How does an antibody grip a surface where acidic and basic side chains lie close together, among amides and a few nonpolar groups? A charge that attracts one neighbor may repel the next, and any polar group that gives up water needs a new partner. This is the problem posed by an HTH-type transcriptional activator from Bacillales.

Target sequence: MESSCQVDTALEILVGKWKHKILFQLINHDVMRFNELKRSIPGITQKMLTSQLRELEQNDIIQRQVYPQIPPKVEYSMTPYGESLKPLLDAMHSWGSNHIKHLDQLFPQTNEQ

Starting antibody Fv: VH: EVKLLESGPGLVAPSESLSITCTISGFDLSKKRMSWIRQPPGKGLEWLGVILSDGDTDFNSLFKSRLSITRDNSKSQVFLEMDSLQTDDTAMYYCAKVKHVRGMDYWGQGTSVTVSS VL: EIVMTQSPKFMSTSIGDRVNITCKATQNIKKYLTWYQQKPGQSPQALIFLASHRFTGVPARFTGSGSGTDFTLTINNVKSEDLADYFCLQTYSTDQTFGSGTKLEIK

The predicted pose of the binder on its target:
Amino acid sequence: MESSCQVDTALEILVGKWKHKILFQLINHDVMRFNELKRSIPGITQKMLTSQLRELEQNDIIQRQVYPQIPPKVEYSMTPYGESLKPLLDAMHSWGSNHIKHLDQLFPQTNEQ
Amino acid sequence: EVKLLESGPGLVAPSESLSITCTISGFDLSKKRMSWIRQPPGKGLEWLGVILSDGDTDFNSLFKSRLSITRDNSKSQVFLEMDSLQTDDTAMYYCAKVKHVRGMDYWGQGTSVTVSS
Amino acid sequence: EIVMTQSPKFMSTSIGDRVNITCKATQNIKKYLTWYQQKPGQSPQALIFLASHRFTGVPARFTGSGSGTDFTLTINNVKSEDLADYFCLQTYSTDQTFGSGTKLEIK
Repeated sequence: MESSCQVDTALEILVGKWKHKILFQLINHDVMRFNELKRSIPGITQKMLTSQLRELEQNDIIQRQVYPQIPPKVEYSMTPYGESLKPLLDAMHSWGSNHIKHLDQLFPQTNEQ
Repeated sequence: EVKLLESGPGLVAPSESLSITCTISGFDLSKKRMSWIRQPPGKGLEWLGVILSDGDTDFNSLFKSRLSITRDNSKSQVFLEMDSLQTDDTAMYYCAKVKHVRGMDYWGQGTSVTVSS
Repeated sequence: EIVMTQSPKFMSTSIGDRVNITCKATQNIKKYLTWYQQKPGQSPQALIFLASHRFTGVPARFTGSGSGTDFTLTINNVKSEDLADYFCLQTYSTDQTFGSGTKLEIK
């Protein structure tokens, strides 16, 4: 019987409120500065974004380029390896969308406003 | 389908200004960076500058005093303006979409600009 | 300014050959190097990014290698459609610079 630890490995990359949002932003924009990312993800703090980006970089999912100027400019983009996550992220998005549609069909809701 | 189409004046007199429009289709310009590049006849490529999705710009330091790059996301357009043209500014001018670590993946067909009296 | 020097400046080769085009930077640019192909009368087309990764649709016979200051574009099994100018681009610094170019002709 095979262990499920490989699913756990993938979930460690993707679990939480922020990593998938960061990855979708970088996929959609190709390259972003720190402040661009922060503005594009409502509710994320600078400390949280910094820690999430560091973790993604350490796993070779994103790359960080520092331009040697004053003040230094820092930019983020997906690595070629990190782009291999796009089919998985797209599948999760599609399933989530279908799930919402499924629940709406089961439990039609009156518009709140 | 990504399409980039430059439109410019063709002929410019020396000391005058250049305006080129890049019209984009096939992607959401508001999320992308765009670069301008030129190629003098029979010569290599020169990077002119980039405009970021938020409107911030970086220019080639050799041209910085003469260049302006702006964008209008609602029209899917990016604009290059260059002042004080001389005959050695004669070139093919390209816009290009930035992709990986500021490398460009899609280029326009280019527009020819001749600076002549 | 980071100067990118390509060699050879001009190369004549035969269909089926293997060709190496080099690009040398005046300082360490890590892997921030992109290769472009410009066929006669056309705008440039992207080949390789981050020194070694092909853009989508680029044939496998194009490969890139190197890091730091010395980079190589290799074309295996040259075809007639490979007649073009080839350029490198460094994207390490804010002032991006293209290489001097290599003209490849097919005998």

Numbering is sequential along each chain. Every structure and binding outcome here is computed, and none is measured.

## Variant 1: light-chain 32

The first swap is Y to W at light-chain position 32, in CDR-L1, where the tyrosine rests against target Q65. Predicted binding hardly changes. The tryptophan reaches both Q63 and Q65, but the wider contact brings no evident benefit, so the starting design remains the running best.

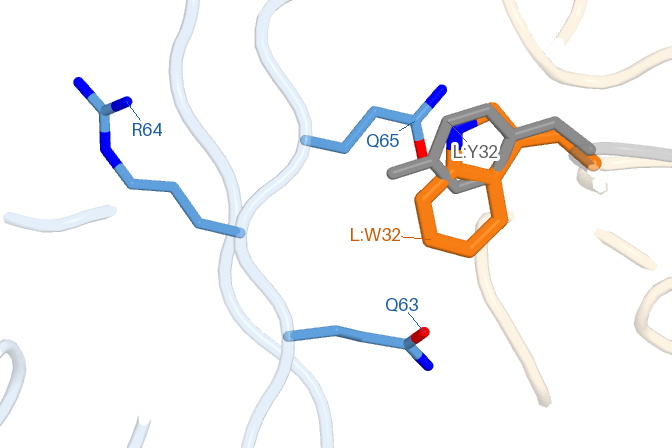
Light-chain Y to W at position 32 near target Q63, R64 and Q65, with the old side chain gray, the new one orange and target residues blue. Dashes in these pictures mark polar contacts in a single prediction; some don't hold up in repeat predictions, and the text doesn't count them.

## Variant 2: heavy-chain 31, 33 and 102

This variant combines heavy-chain K to L at position 31, R to Q at 33 and R to E at 102. K31 touches target H29, heavy-chain R33 meets target V31 and E75, and R102 has no steady partner.

The set is predicted to impair binding and is dropped. No reliable pose emerges. Losing so much positive charge may matter, but no single swap can be blamed.

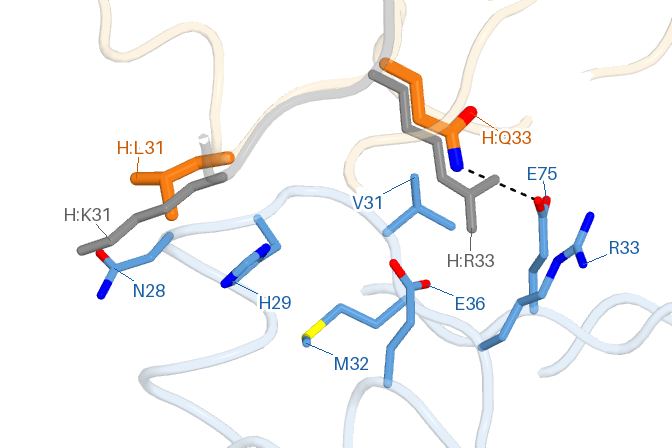
Heavy-chain R to Q at position 33 and K to L at 31, with target H29, V31, R33 and E75.

## Variant 3: light-chain 91

In CDR-L3, T91 makes a backbone hydrogen bond to target Q65. Swapping T to R at position 91 leaves predicted binding about level. Arginine keeps that bond, as expected of a main-chain contact, and the running best stands.

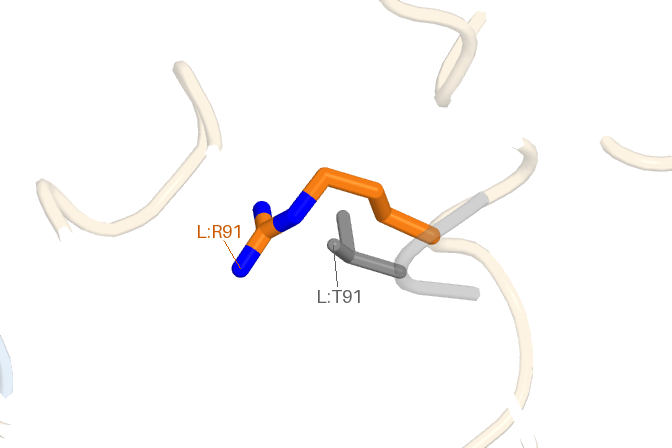
Light-chain T to R at position 91, with no target residue near enough to draw.

## Variant 4: light-chain 92

Next comes Y to N at light-chain position 92, where the tyrosine also bonds to target Q65 through the backbone. This is predicted to improve binding, and N92 enters the running best.

Asparagine keeps the backbone bond and adds a side-chain hydrogen bond to Q65. Amides can both donate and accept, which probably suits the pairing. Heavy-chain D56 also gains a salt bridge to target K73.

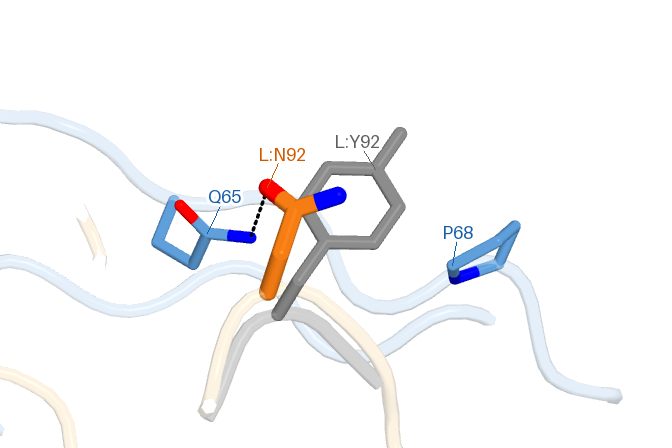
Light-chain Y to N at position 92, beside target Q65 and P68.

## Variant 5: heavy-chain 33

The swap is R to Y at heavy-chain position 33, in CDR-H1. The arginine touches target V31 and forms salt bridges with E36 and E75, while lying near the target's own R33.

Binding is predicted to improve greatly, and Y33 is carried forward. Tyrosine lies against V31 and E75 and hydrogen-bonds to E75. A neutral ring with a hydroxyl probably satisfies the acid without repelling the target's arginine.

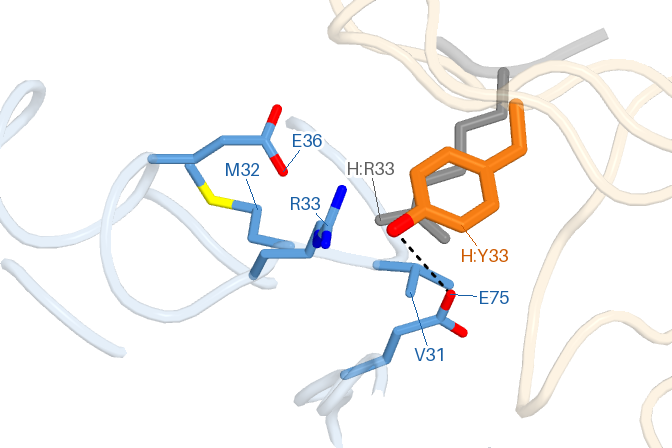
Heavy-chain R to Y at position 33, among target V31, R33, E36 and E75.

## Variant 6: heavy-chain 52

L52 in CDR-H2 leans on target R33. With L to E at position 52, predicted binding stays much the same, and the swap is not kept. Glutamate forms salt bridges with target R33 and K73 but sits close to E75, so repulsion and the cost of shedding water may cancel the attraction.

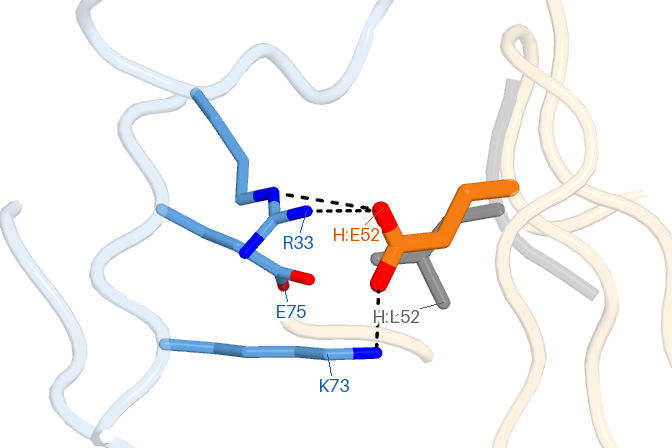
Heavy-chain L to E at position 52, with target R33, K73 and E75.

## Variant 7: heavy-chain 52 and 53, light-chain 32

Here heavy-chain L to E at position 52 joins heavy-chain S to P at 53 and light-chain Y to V at 32. The old residues respectively touch target R33, hydrogen-bond to E36 and rest against Q65.

Together they are predicted to improve binding, and all three enter the running best. E52 again bridges R33 and K73, while P53 and V32 only graze their old partners. Light-chain K30 gains a hydrogen bond to Q65, and heavy-chain D54 leaves the like-charged E36 but loses its bridge to R33. Proline may stiffen the loop. E52 alone made little difference, so the gain seems to need one or both companions.

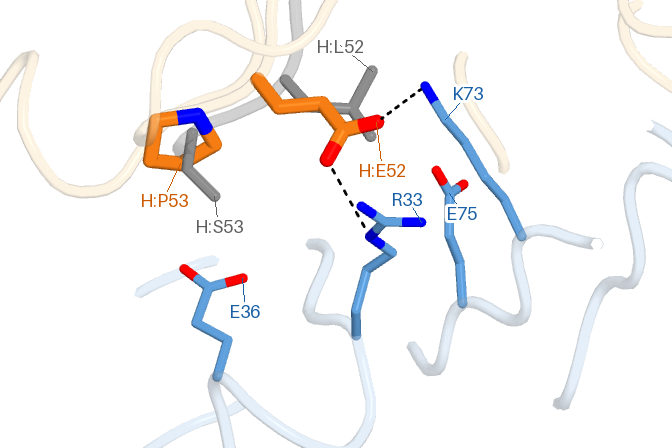
Heavy-chain L to E at position 52 and S to P at 53, near target R33, E36, K73 and E75.

## Variant 8: light-chain 50

L50 in CDR-L2 lies against target P80. The swap L to I at position 50 has little predicted effect on binding. Isoleucine keeps the contact, suggesting that either nonpolar shape serves, and L50 stays.

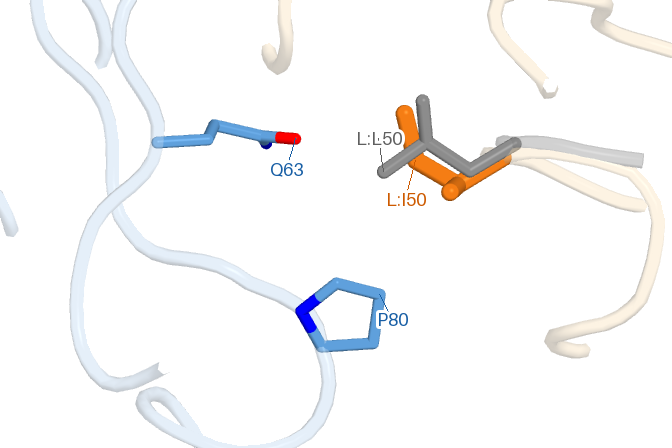
Light-chain L to I at position 50, near target Q63 and P80.

## Variant 9: heavy-chain 98

This variant takes V to W at position 98 in CDR-H3, where valine just brushes target D30 and V31. It is predicted to impair binding severely and is discarded.

Tryptophan only skims V31, Y67 and E75, while heavy-chain D56 and T57 lose their bonds to target K73, and D58 its bond to Q69. The bulky ring probably shifts the fit at the expense of CDR-H2.

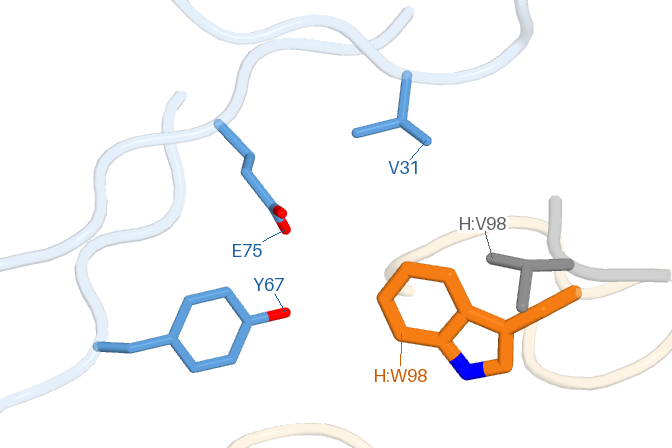
Heavy-chain V to W at position 98, with target V31, Y67 and E75.

## Variant 10: heavy-chain 33

Y33 contacts target V31 and hydrogen-bonds to E75. Swapping Y to R at position 33 is predicted to impair binding sharply, so tyrosine stays. Arginine touches V31 and forms a salt bridge with E75, but heavy-chain T57 loses its backbone bond to K73. The neutral ring appears to suit this spot better than a charge does.

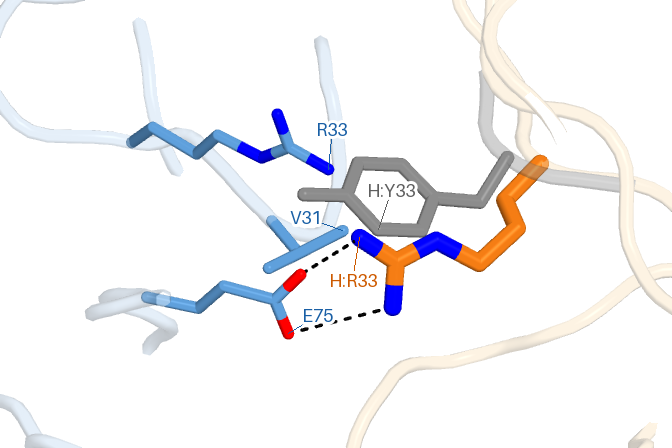
Heavy-chain Y to R at position 33, beside target V31, R33 and E75.

## Variant 11: light-chain 53

The swap is H to N at position 53 in CDR-L2, where histidine touches target P80. Predicted binding is essentially unchanged, as is the running best. Asparagine touches P80 too, so the ring seems dispensable.

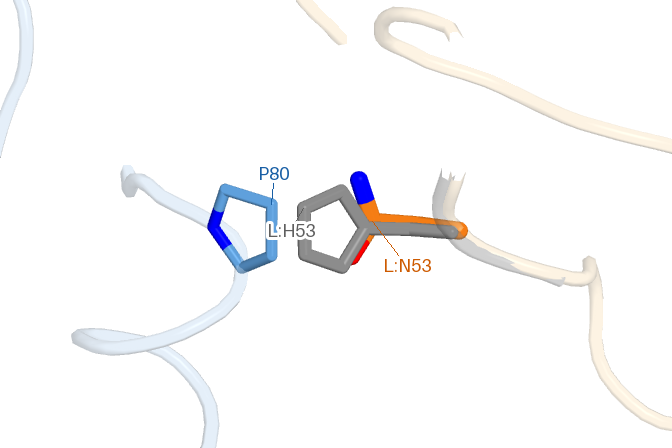
Light-chain H to N at position 53, next to target P80.

## Variant 12: heavy-chain 56 and 100, light-chain 30

Heavy-chain D to Q at position 56 and H to R at 100 accompany light-chain K to Q at 30. D56 bridges target R33 and K73, H100 hydrogen-bonds to E83, and K30 to Q65.

The combination is predicted to impair binding and is set aside. Q56 keeps only a hydrogen bond to R33, and Q30 scarcely reaches Q65. R100 leaves E83 to pair with E75, close to the positive K73. Any of these changes could contribute.

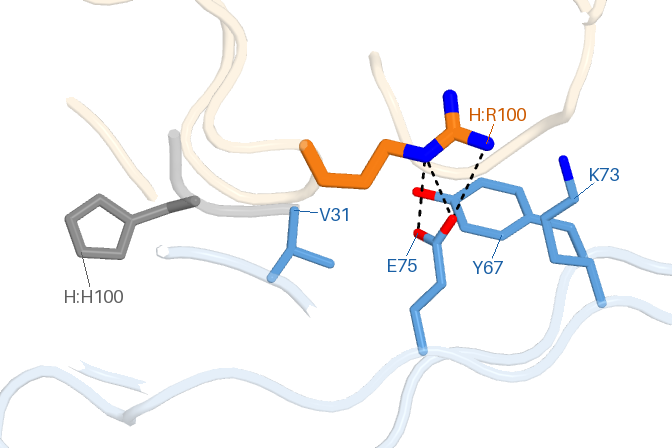
Heavy-chain H to R at position 100 near target V31, Y67, K73 and E75, with the old binder overlaid on the new pose.

## Variant 13: heavy-chain 31 and 33, light-chain 49

The swaps are heavy-chain K to H at position 31 and Y to W at 33, plus F to V at light-chain framework position 49. K31 has a backbone bond with target H29, Y33 bonds to E75, and F49 touches P80.

Impaired binding is predicted, and none is kept. H31 still touches H29 but without the bond, and W33 bonds to the V31 backbone instead of E75. V49 retains P80, though light-chain L50 loses it. The missing hydroxyl may matter, but its effect is not isolated.

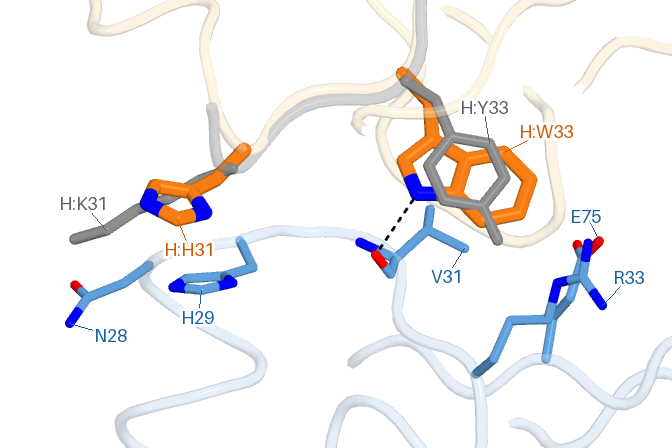
Heavy-chain Y to W at position 33 and K to H at 31, with target H29, V31, R33 and E75.

## Variant 14: heavy-chain 100, light-chain 91 and 94

Heavy-chain H to Y at position 100 comes with light-chain T to H at 91 and T to V at 94. H100 hydrogen-bonds to target E83, T91 now to Y67 through the backbone, and T94 to Q69.

The variant is predicted to impair binding greatly and is dropped. Y100 keeps E83 and spreads over M78, T79 and P80, while H91 keeps its backbone bond. V94 touches Y67 but cannot bond to Q69, and heavy-chain T57 loses K73. These contacts do not readily explain so large a loss.

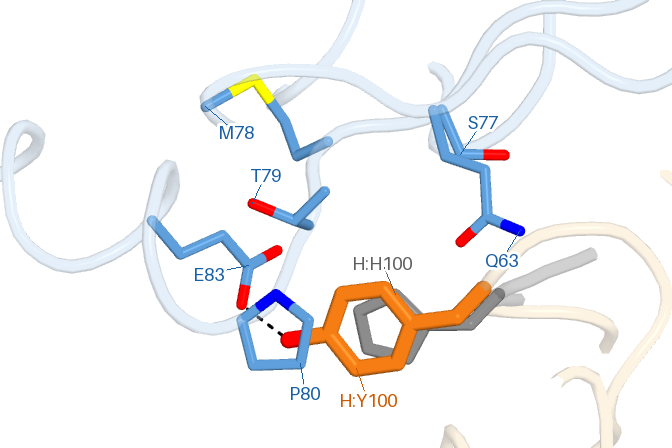
Heavy-chain H to Y at position 100, beside target M78, T79, P80 and E83.

## Variant 15: light-chain 94

T94 in CDR-L3 hydrogen-bonds to target Q69. After T to Q at position 94, predicted binding holds roughly steady, and T94 stays. Glutamine only grazes Y67 and Q69, suggesting that the original bond contributes little.

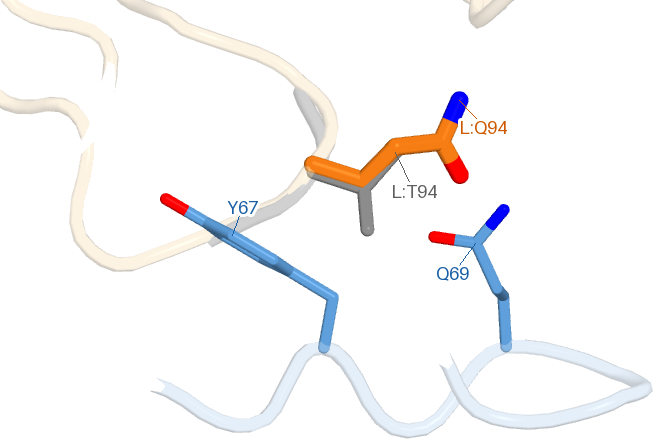
Light-chain T to Q at position 94, near target Y67 and Q69.

## What the target wants

The overall best is variant 7, carrying heavy-chain Y33, E52 and P53 and light-chain V32 and N92. Its modelled interface is confident, and it is predicted to bind far better than the start.

Final design: VH: EVKLLESGPGLVAPSESLSITCTISGFDLSKKYMSWIRQPPGKGLEWLGVIEPDGDTDFNSLFKSRLSITRDNSKSQVFLEMDSLQTDDTAMYYCAKVKHVRGMDYWGQGTSVTVSS VL: EIVMTQSPKFMSTSIGDRVNITCKATQNIKKVLTWYQQKPGQSPQALIFLASHRFTGVPARFTGSGSGTDFTLTINNVKSEDLADYFCLQTNSTDQTFGSGTKLEIK

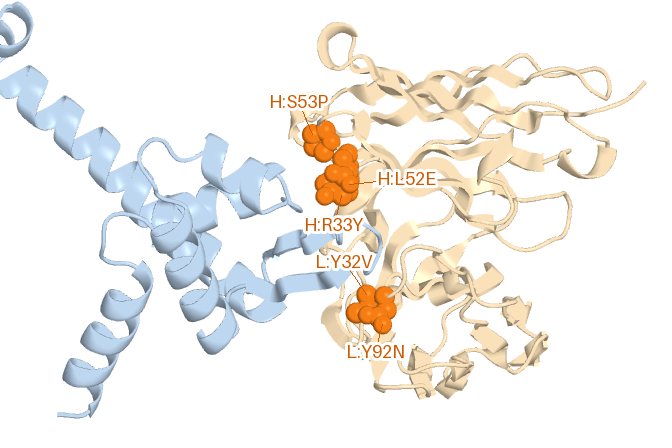
The final complex, with the target pale blue, the binder pale orange and side chains that differ from the start as orange spheres.

The predictions most clearly favor tyrosine at heavy-chain 33, against target V31 and E75, and a small amide at light-chain 92, facing Q65. In the favored design, acidic heavy-chain residues 52, 56 and 58 meet target R33 and K73, heavy-chain K32 and K97 pair with D30, and H100 bonds to E83. Light-chain 49, 50 and 53 cover P80, with some latitude at 50 and 53.

The predictions disfavor arginine at heavy-chain 33, tryptophan at heavy-chain 98, and changes that cost heavy-chain T57 its backbone bond to target K73, a loss that repeatedly accompanies weaker predicted binding. They favor side chains suited to all their neighbors over simply adding bulk or salt bridges.